The target is a transposase IS200-like domain-containing protein: MGLPNRKRNRLEGYDYSSGGYYFVTVCIKERSDFLGKIKNEKMFLNGFGKIVSAAWLDLPNHYFNCELDYYVIMPDHIHGIIIIDNTLKKKDNKSANHSLSEIIRGFKTFSSKRINKKLKIDKKFKWQKSFYDRIIRSENELYFIRNYIQLNPLKWDLEKNHPENLYM

The starting design is a 65-residue minibinder: MTREDLVEALEQLAKKLKKEKGKAVVYEKPSVTLTAVVRRDSIYIYLQDNEEGGSQQIFIPLKER

Co-folded model of the target and the binder:
């Protein structure tokens, strides 16, 4: 088994609509710095970065089985932890459980549509088609990933020059 | 952000949290964005300093009633 990459970051046959904590990384196409900049090891969101942040934080309102843990917005990508909890029940109980892939697809669609409307140029802003994800299997792993997320602006130059670090 | 900006944001977030259980609740000024996401057994708070940059996040455990 080799190191994870963007196209093969899931266990074969695993049903991501089951419960669990998932570390995800979603990158902008061509790694363009659309969302803001790092200055003095701090992230400064621009208007597009704020749209991405709002779309991420709104996910539990659209997906009944989605909860959020830590996340960070970087100039050209986002890292976050998504919690799928299928014990959360909608009042009307008519929706099927949402998969991680469905939730991320919704996030990409909502955020890119809003950004492109602000740019007034259709399809100028695009996410990469795939995303990286990794199931978190222990409290110790969760703690480590939360630290990685919180420290991300400090390590911006490292990630920019070594994209394999996006996976941890 | 100034101290006054933060204090106002916290007060407005608290008012919104009293009304909106189980939702992401956002308070935003030009200087600061403050968000709370209510989880089953905790609350997640996200703070973005729009003027000086950077963000802070905290999870606060909550007891079930």
């Amino acid at each position: 088994m080799g190191l994870p990459n963007r196209k093969r970051n899931r266990l074969e046959g695993y049903d991501y609509s089951s419960g669990g904590y998932y570390f995800v990384t979603v990158c902008i196409k061509e790694r363009s710095d659309f969302l803001g900049k790092i200055k003095n090891e701090k992230m400064f969101l621009n208007g597009f970065g704020k749209i991405v942040s709002a779309a991420w934080l709104d996910l539990p309102n659209h997906y009944f089985n989605c909860e959020l843990d830590y996340y960070v917005i970087m100039p050209d990508h986002i890292h976050g932890i998504i919690i799928i909890d299928n014990t959360l029940k909608k009042k009307d109980n008519k929706s099927a459980n949402h998969s991680l892939s469905e939730i991320i697809r919704g996030f990409k669609t909502f955020s890119s549509k809003r950004i492109n409307k602000k740019l007034k140029i259709d399809k100028k802003f695009k996410w990469q088609k795939s995303f990286y994800d990794r199931i978190i299997r222990s409290e110790n792993e969760l703690y480590f990933i939360r630290n990685y997320i919180q420290l991300n602006p400090l390590k911006w130059d490292l990630e920019k020059n070594h994209p394999e670090n996006l996976y941890m | 952000m100034t101290r006054e900006d933060l204090v106002e944001a916290l007060e407005q977030l608290a008012k919104k949290l009293k009304k909106e259980k189980g939702k992401a609740v956002v308070y935003e000024k030009p200087s600061v964005t403050l968000t709370a996401v209510v989880r089953r057994d905790s609350i997640y708070i996200y703070l973005q300093d729009n003027e000086e940059g950077g963000s802070q996040q905290i999870f606060i455990p909550l007891k079930e009633r």

The site spans target strands carrying Met43, Leu45 and Glu67 to Tyr71, with helices alongside contributing Lys50, Leu57 and Arg146. All structures and changes in binding here are computed, not measured. Residues belong to the binder unless described as the target's.

Q: Gln57 hydrogen-bonds to target Tyr70 and Tyr71, and Phe59 rests against that same Tyr70. Do leucine in place of Gln57 and aspartate in place of Phe59 damage binding?

A: They don't; predicted binding is stable, and the start remains the current lead. Leu57 still contacts target Tyr70 without the hydrogen bonds, and Asp59 grazes target Arg146. New bonds from Arg39 and Tyr44 to the target backbone may offset the losses.

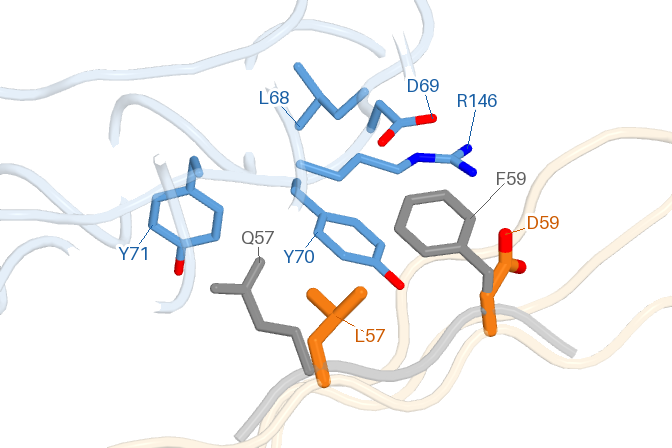
Leu57 and Asp59 near target Tyr70, Tyr71 and Arg146, with old side chains gray, new ones orange and target residues blue. Here and below, any dashes link polar atoms that lie close in one sampled model; the text follows the consensus of the predictions, so the two can differ.

Q: Gln48, Asn50 and Phe59 contact target Leu45, Lys50 and Tyr70, respectively. Are serine in place of Gln48, glutamate in place of Asn50 and methionine in place of Phe59 neutral together?

A: Yes, neutral by prediction, and not kept. Positions 48 and 50 largely let go, while Met59 lies against target Asp69 and Arg146, possibly compensating.

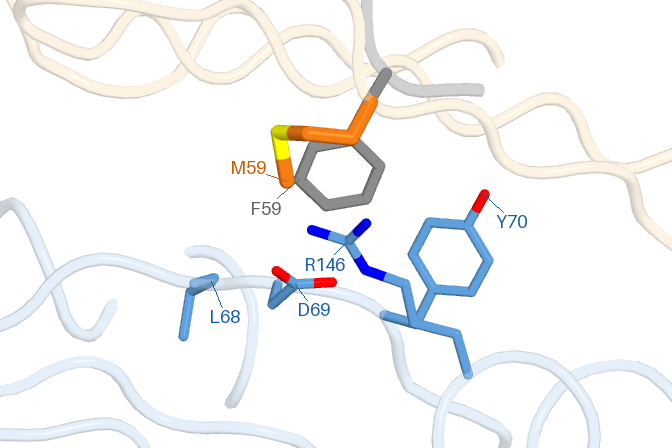
Methionine in place of Phe59, with target Asp69, Tyr70 and Arg146.

Q: Gly53, on strand 4, brushes target Lys42, Met43 and Phe44. What happens to affinity with tyrosine in place of Gly53?

A: Predicted affinity falls sharply, and the candidate cannot be placed reliably on the target. Probably the ring lacks room, or the backbone needs glycine's flexibility.

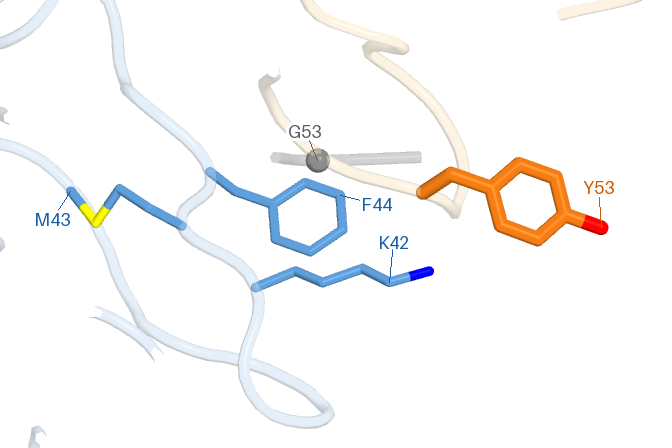
Tyrosine in place of Gly53, with target Lys42, Met43 and Phe44.

Q: Loop residue Arg39 forms salt bridges with target Glu67 and Asp69 and hydrogen-bonds to target Tyr21. How does leucine in place of Arg39 look?

A: Poor; modelled binding deteriorates and the pose is uncertain. Leucine offers this acidic patch neither charge nor side-chain hydrogen bonds, the likely cause.

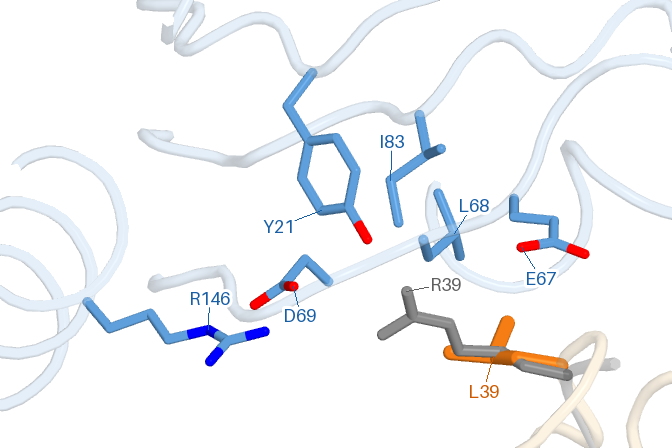
Leucine in place of Arg39, overlaid on the earlier pose, with target Tyr21, Glu67 and Asp69.

Q: On strand 3, Tyr46 meets target Tyr71 and Gln48 meets target Leu45, while strand 4's Gly53 skims target Met43. True or false: phenylalanine in place of Tyr46, valine in place of Gln48 and tryptophan in place of Gly53 would cost binding?

A: True, much predicted binding is lost, and no dependable pose emerges. Bulk at position 53 is the suspect, since tyrosine alone does similar harm.

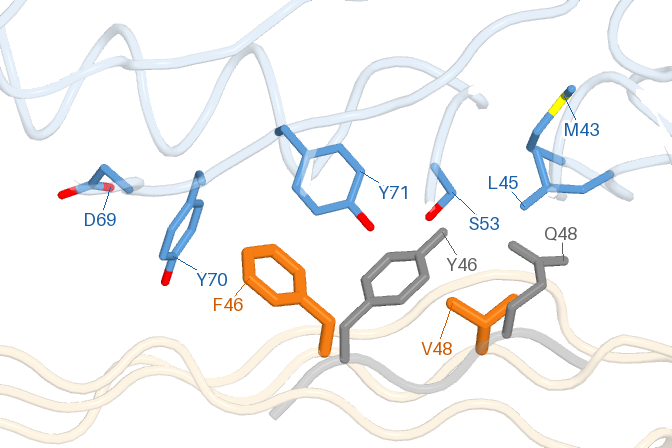
The Phe46 and Val48 substitutions, with target Leu45 and Tyr71.

Q: Gly54 shares a backbone-to-backbone hydrogen bond with target Met43. Does methionine in place of Gly54 damage binding?

A: It does; computed binding suffers, leaving the new contacts unclear. A side chain here may disturb the close pairing of backbones.

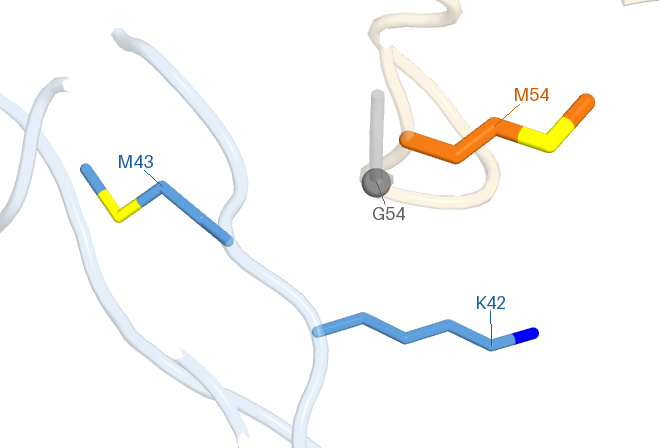
Methionine in place of Gly54, with target Lys42 and Met43.

Q: Gly53 lies near target Met43, and Phe59 against target Tyr70. Is asparagine in place of Gly53, with tryptophan in place of Phe59, a neutral change?

A: No, it's predicted to be detrimental, and the binder's placement is doubtful. Losing glycine may again be responsible, though tryptophan could contribute.

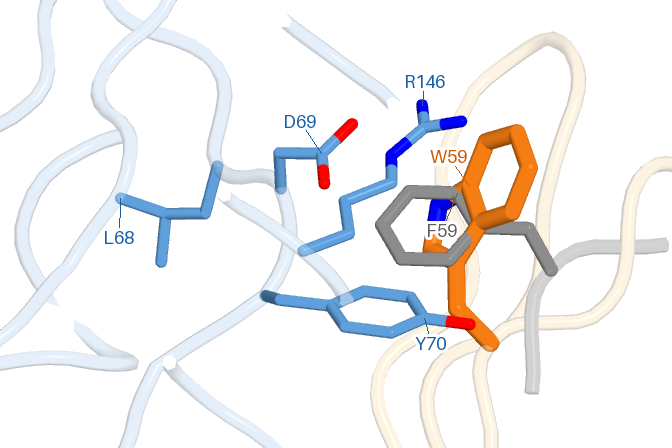
Tryptophan in place of Phe59, with target Tyr70 and Arg146.

Q: Loop residue Glu52 and neighbouring Gly53 both lightly touch target Lys42 and Phe44. What happens to affinity with phenylalanine in place of Glu52 and tyrosine in place of Gly53?

A: Expected affinity drops steeply, with no trustworthy pose. Tyr53 could account for this by itself, and Phe52 brings no rescue.

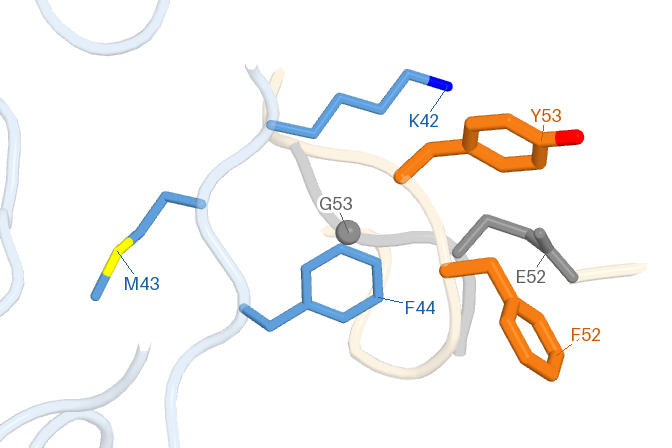
The Phe52 and Tyr53 substitutions, overlaid on the earlier pose, with target Lys42, Met43 and Phe44.

Q: Lys23 grazes target Asn61, Gly54 bonds to target Met43, and Ile58 grazes target Tyr70. How do histidine in place of Lys23, glutamate in place of Gly54 and aspartate in place of Ile58 look?

A: Very poor; predicted binding deteriorates greatly and the interface is unresolved. This fits a need for glycine at 54, without isolating it. The start is still the current lead.

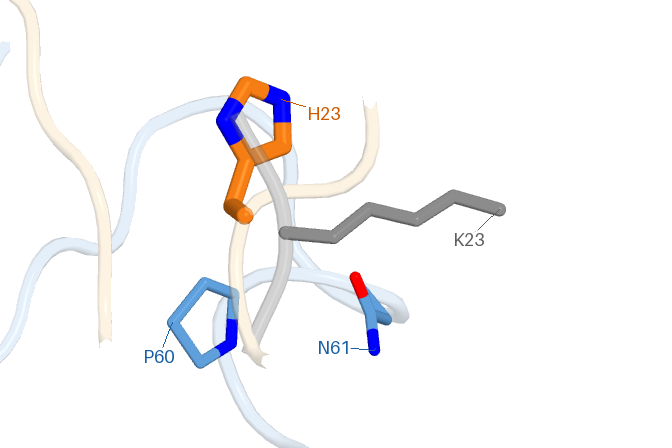
Histidine in place of Lys23, overlaid on the earlier pose, with target Pro60 and Asn61.

Q: Tyr44, on strand 3, presses against target Asp69 and Tyr70. True or false: valine in place of Tyr44 would cost binding?

A: False; the candidate gains predicted binding and becomes the current lead. Val44 makes no consistent target contact, but Arg40 adds a backbone hydrogen bond to target Glu67. Perhaps the ring fits awkwardly, and a smaller, strand-favoring residue lets the binder settle.

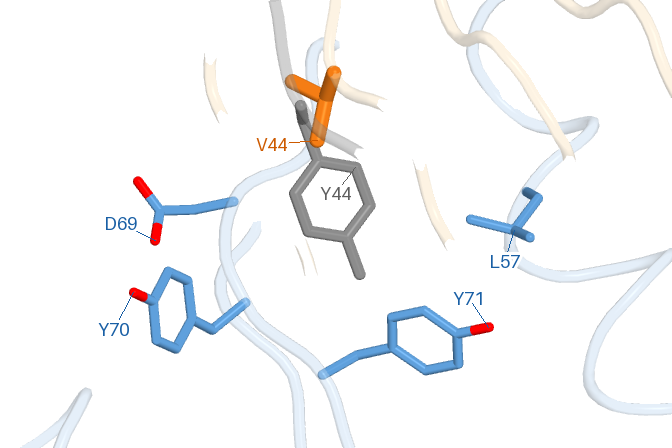
Valine in place of Tyr44, with target Asp69 and Tyr70.

Q: Ala24, on strand 1, just reaches target Leu57 and Asn61. Does leucine in place of Ala24 damage binding?

A: It does; modelled binding suffers, so alanine stays. Leu24 nestles against target Leu57, but Lys23 loses its backbone bond to target Asn61, and Arg40 its links to target Glu67 and Asp85. The branched side chain may shift the binder.

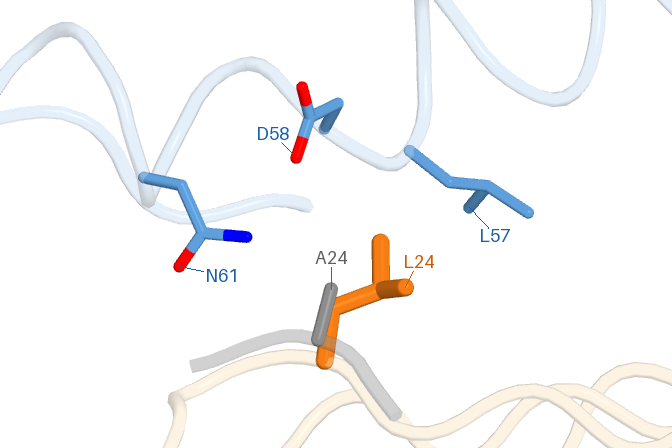
Leucine in place of Ala24, with target Leu57, Asp58 and Asn61.

Q: Val44 has no lasting hold on the target. Is methionine in place of Val44 a neutral change?

A: No, it's highly beneficial in the prediction, and this candidate becomes the current lead. Met44 regains the contacts with target Asp69 and Tyr70. Its flexible chain plausibly supplies the reach valine lacks without tyrosine's rigid bulk.

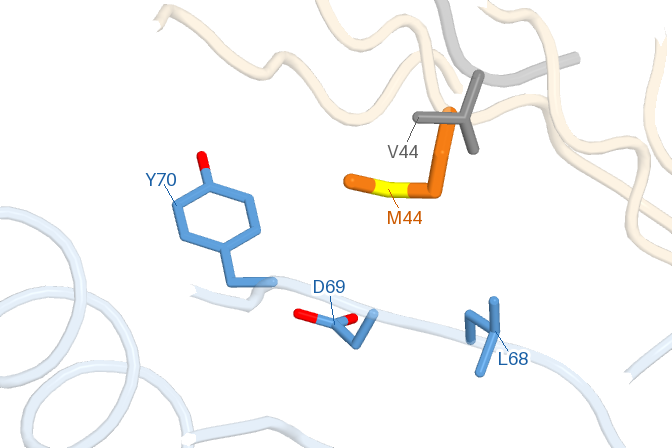
Methionine in place of Val44, with target Leu68, Asp69 and Tyr70.

Q: Loop residue Lys23 now leans on target Pro60 and hydrogen-bonds to target Asn61 and Phe64, while Glu52 skims target Lys42 and Phe44. What happens to affinity with methionine in place of Lys23 and lysine in place of Glu52?

A: Computed affinity falls a long way, and neither is kept. Met23 loses the bond to the backbone of target Phe64 but retains the rest, while Lys52 brings positive charge near target Lys42. Either could be responsible.

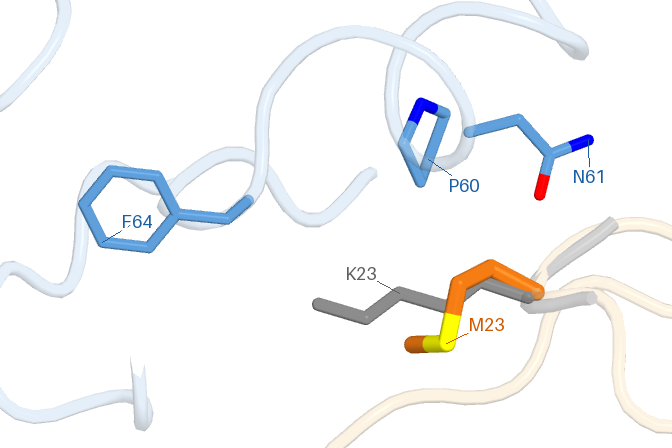
Methionine in place of Lys23, with target Pro60, Asn61 and Phe64.

Q: Gly22, in a loop, brushes target Asn61, and Ile58, on strand 4, brushes target Tyr70. How do serine in place of Gly22 and threonine in place of Ile58 look?

A: Promising: predicted binding improves, and both join the current lead. Ser22 hydrogen-bonds to target Asn61, Thr58 stays peripheral, and Phe59 settles against target Arg146. The new bond may help, but neither substitution is tested alone.

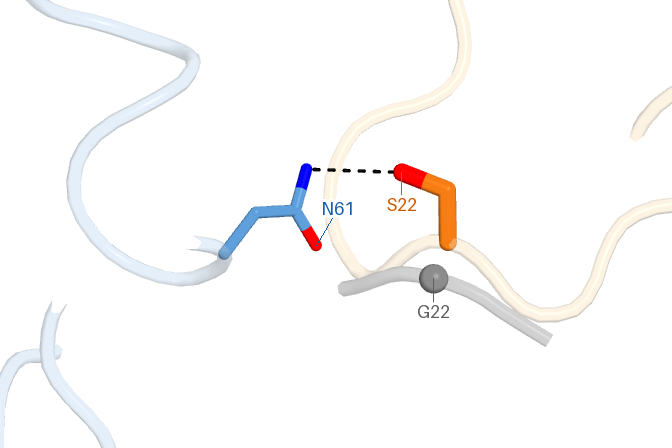
Serine in place of Gly22, with target Asn61.

Q: Ala24 lightly touches target Leu57, Asp58 and Asn61, Val38 has no stable target contact, and Phe59 meets target Arg146. True or false: arginine in place of Ala24, alanine in place of Val38 and proline in place of Phe59 would cost binding?

A: False; modelled binding gains, and all three enter the current lead. Arg24 lies along target Leu57 and forms a salt bridge with target Asp58, while Ala38 and Pro59 make little or no contact. That charge pairing, unavailable to alanine or leucine, is a plausible but unisolated contributor.

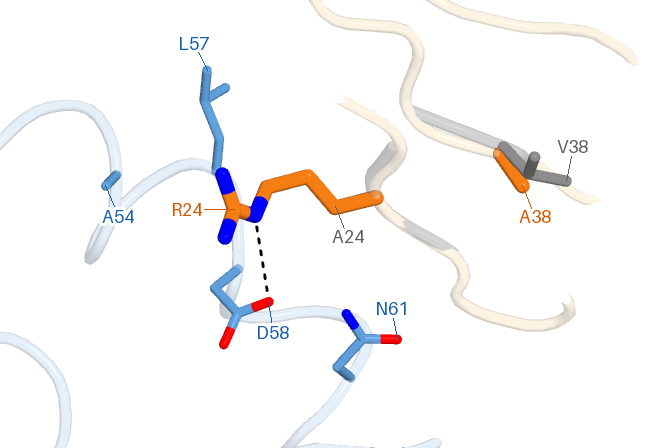
The Arg24 and Ala38 substitutions, with target Leu57, Asp58 and Asn61.

Q: Pro59 only grazes target Tyr70 and Arg146. Does phenylalanine in place of Pro59 damage binding?

A: It doesn't; predicted binding is stable, and proline stays. The restored ring rests on target Arg146, a contact that apparently adds little.

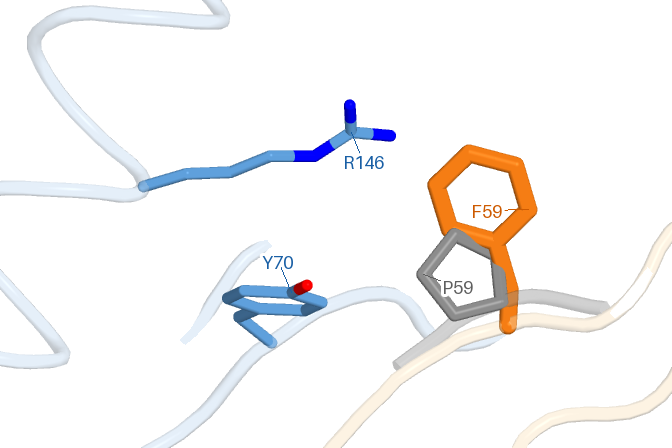
Phenylalanine in place of Pro59, with target Tyr70 and Arg146.

The best design carries Ser22, Arg24, Ala38, Met44, Thr58 and Pro59. It has a confidently modelled interface and is predicted to bind far better than the start: MTREDLVEALEQLAKKLKKEKSKRVVYEKPSVTLTAVARRDSIMIYLQDNEEGGSQQTPIPLKER

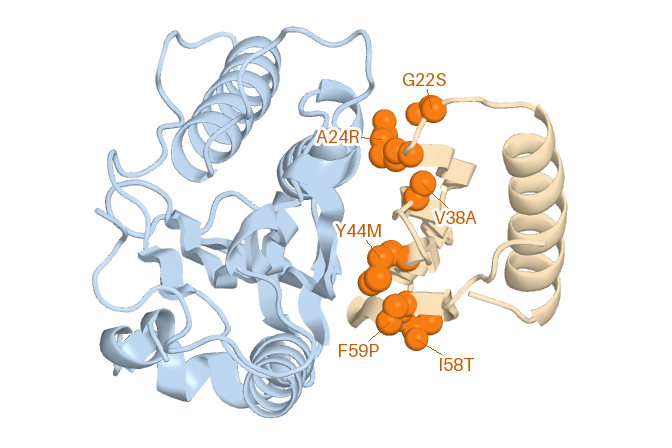
The final complex, with the target pale blue, the binder pale orange and side chains that differ from the start as orange spheres.

For this target, the predictions favor a flexible hydrophobic side chain at binder position 44, against target Asp69 and Tyr70: methionine ranks above valine, and valine above tyrosine. The preferred design meets the target's acidic residues with arginines at 24, 39 and 40, and supplies hydrogen bonds from Ser22, Lys23, Tyr46 and Gln57, though most of these are not tested singly. Position 59 is tolerant.

The predictions also favor keeping glycine at 53 and 54, where the binder runs close to target Met43. They disfavor added side chains there, leucine at 24 or 39, and methionine at 23 combined with lysine at 52.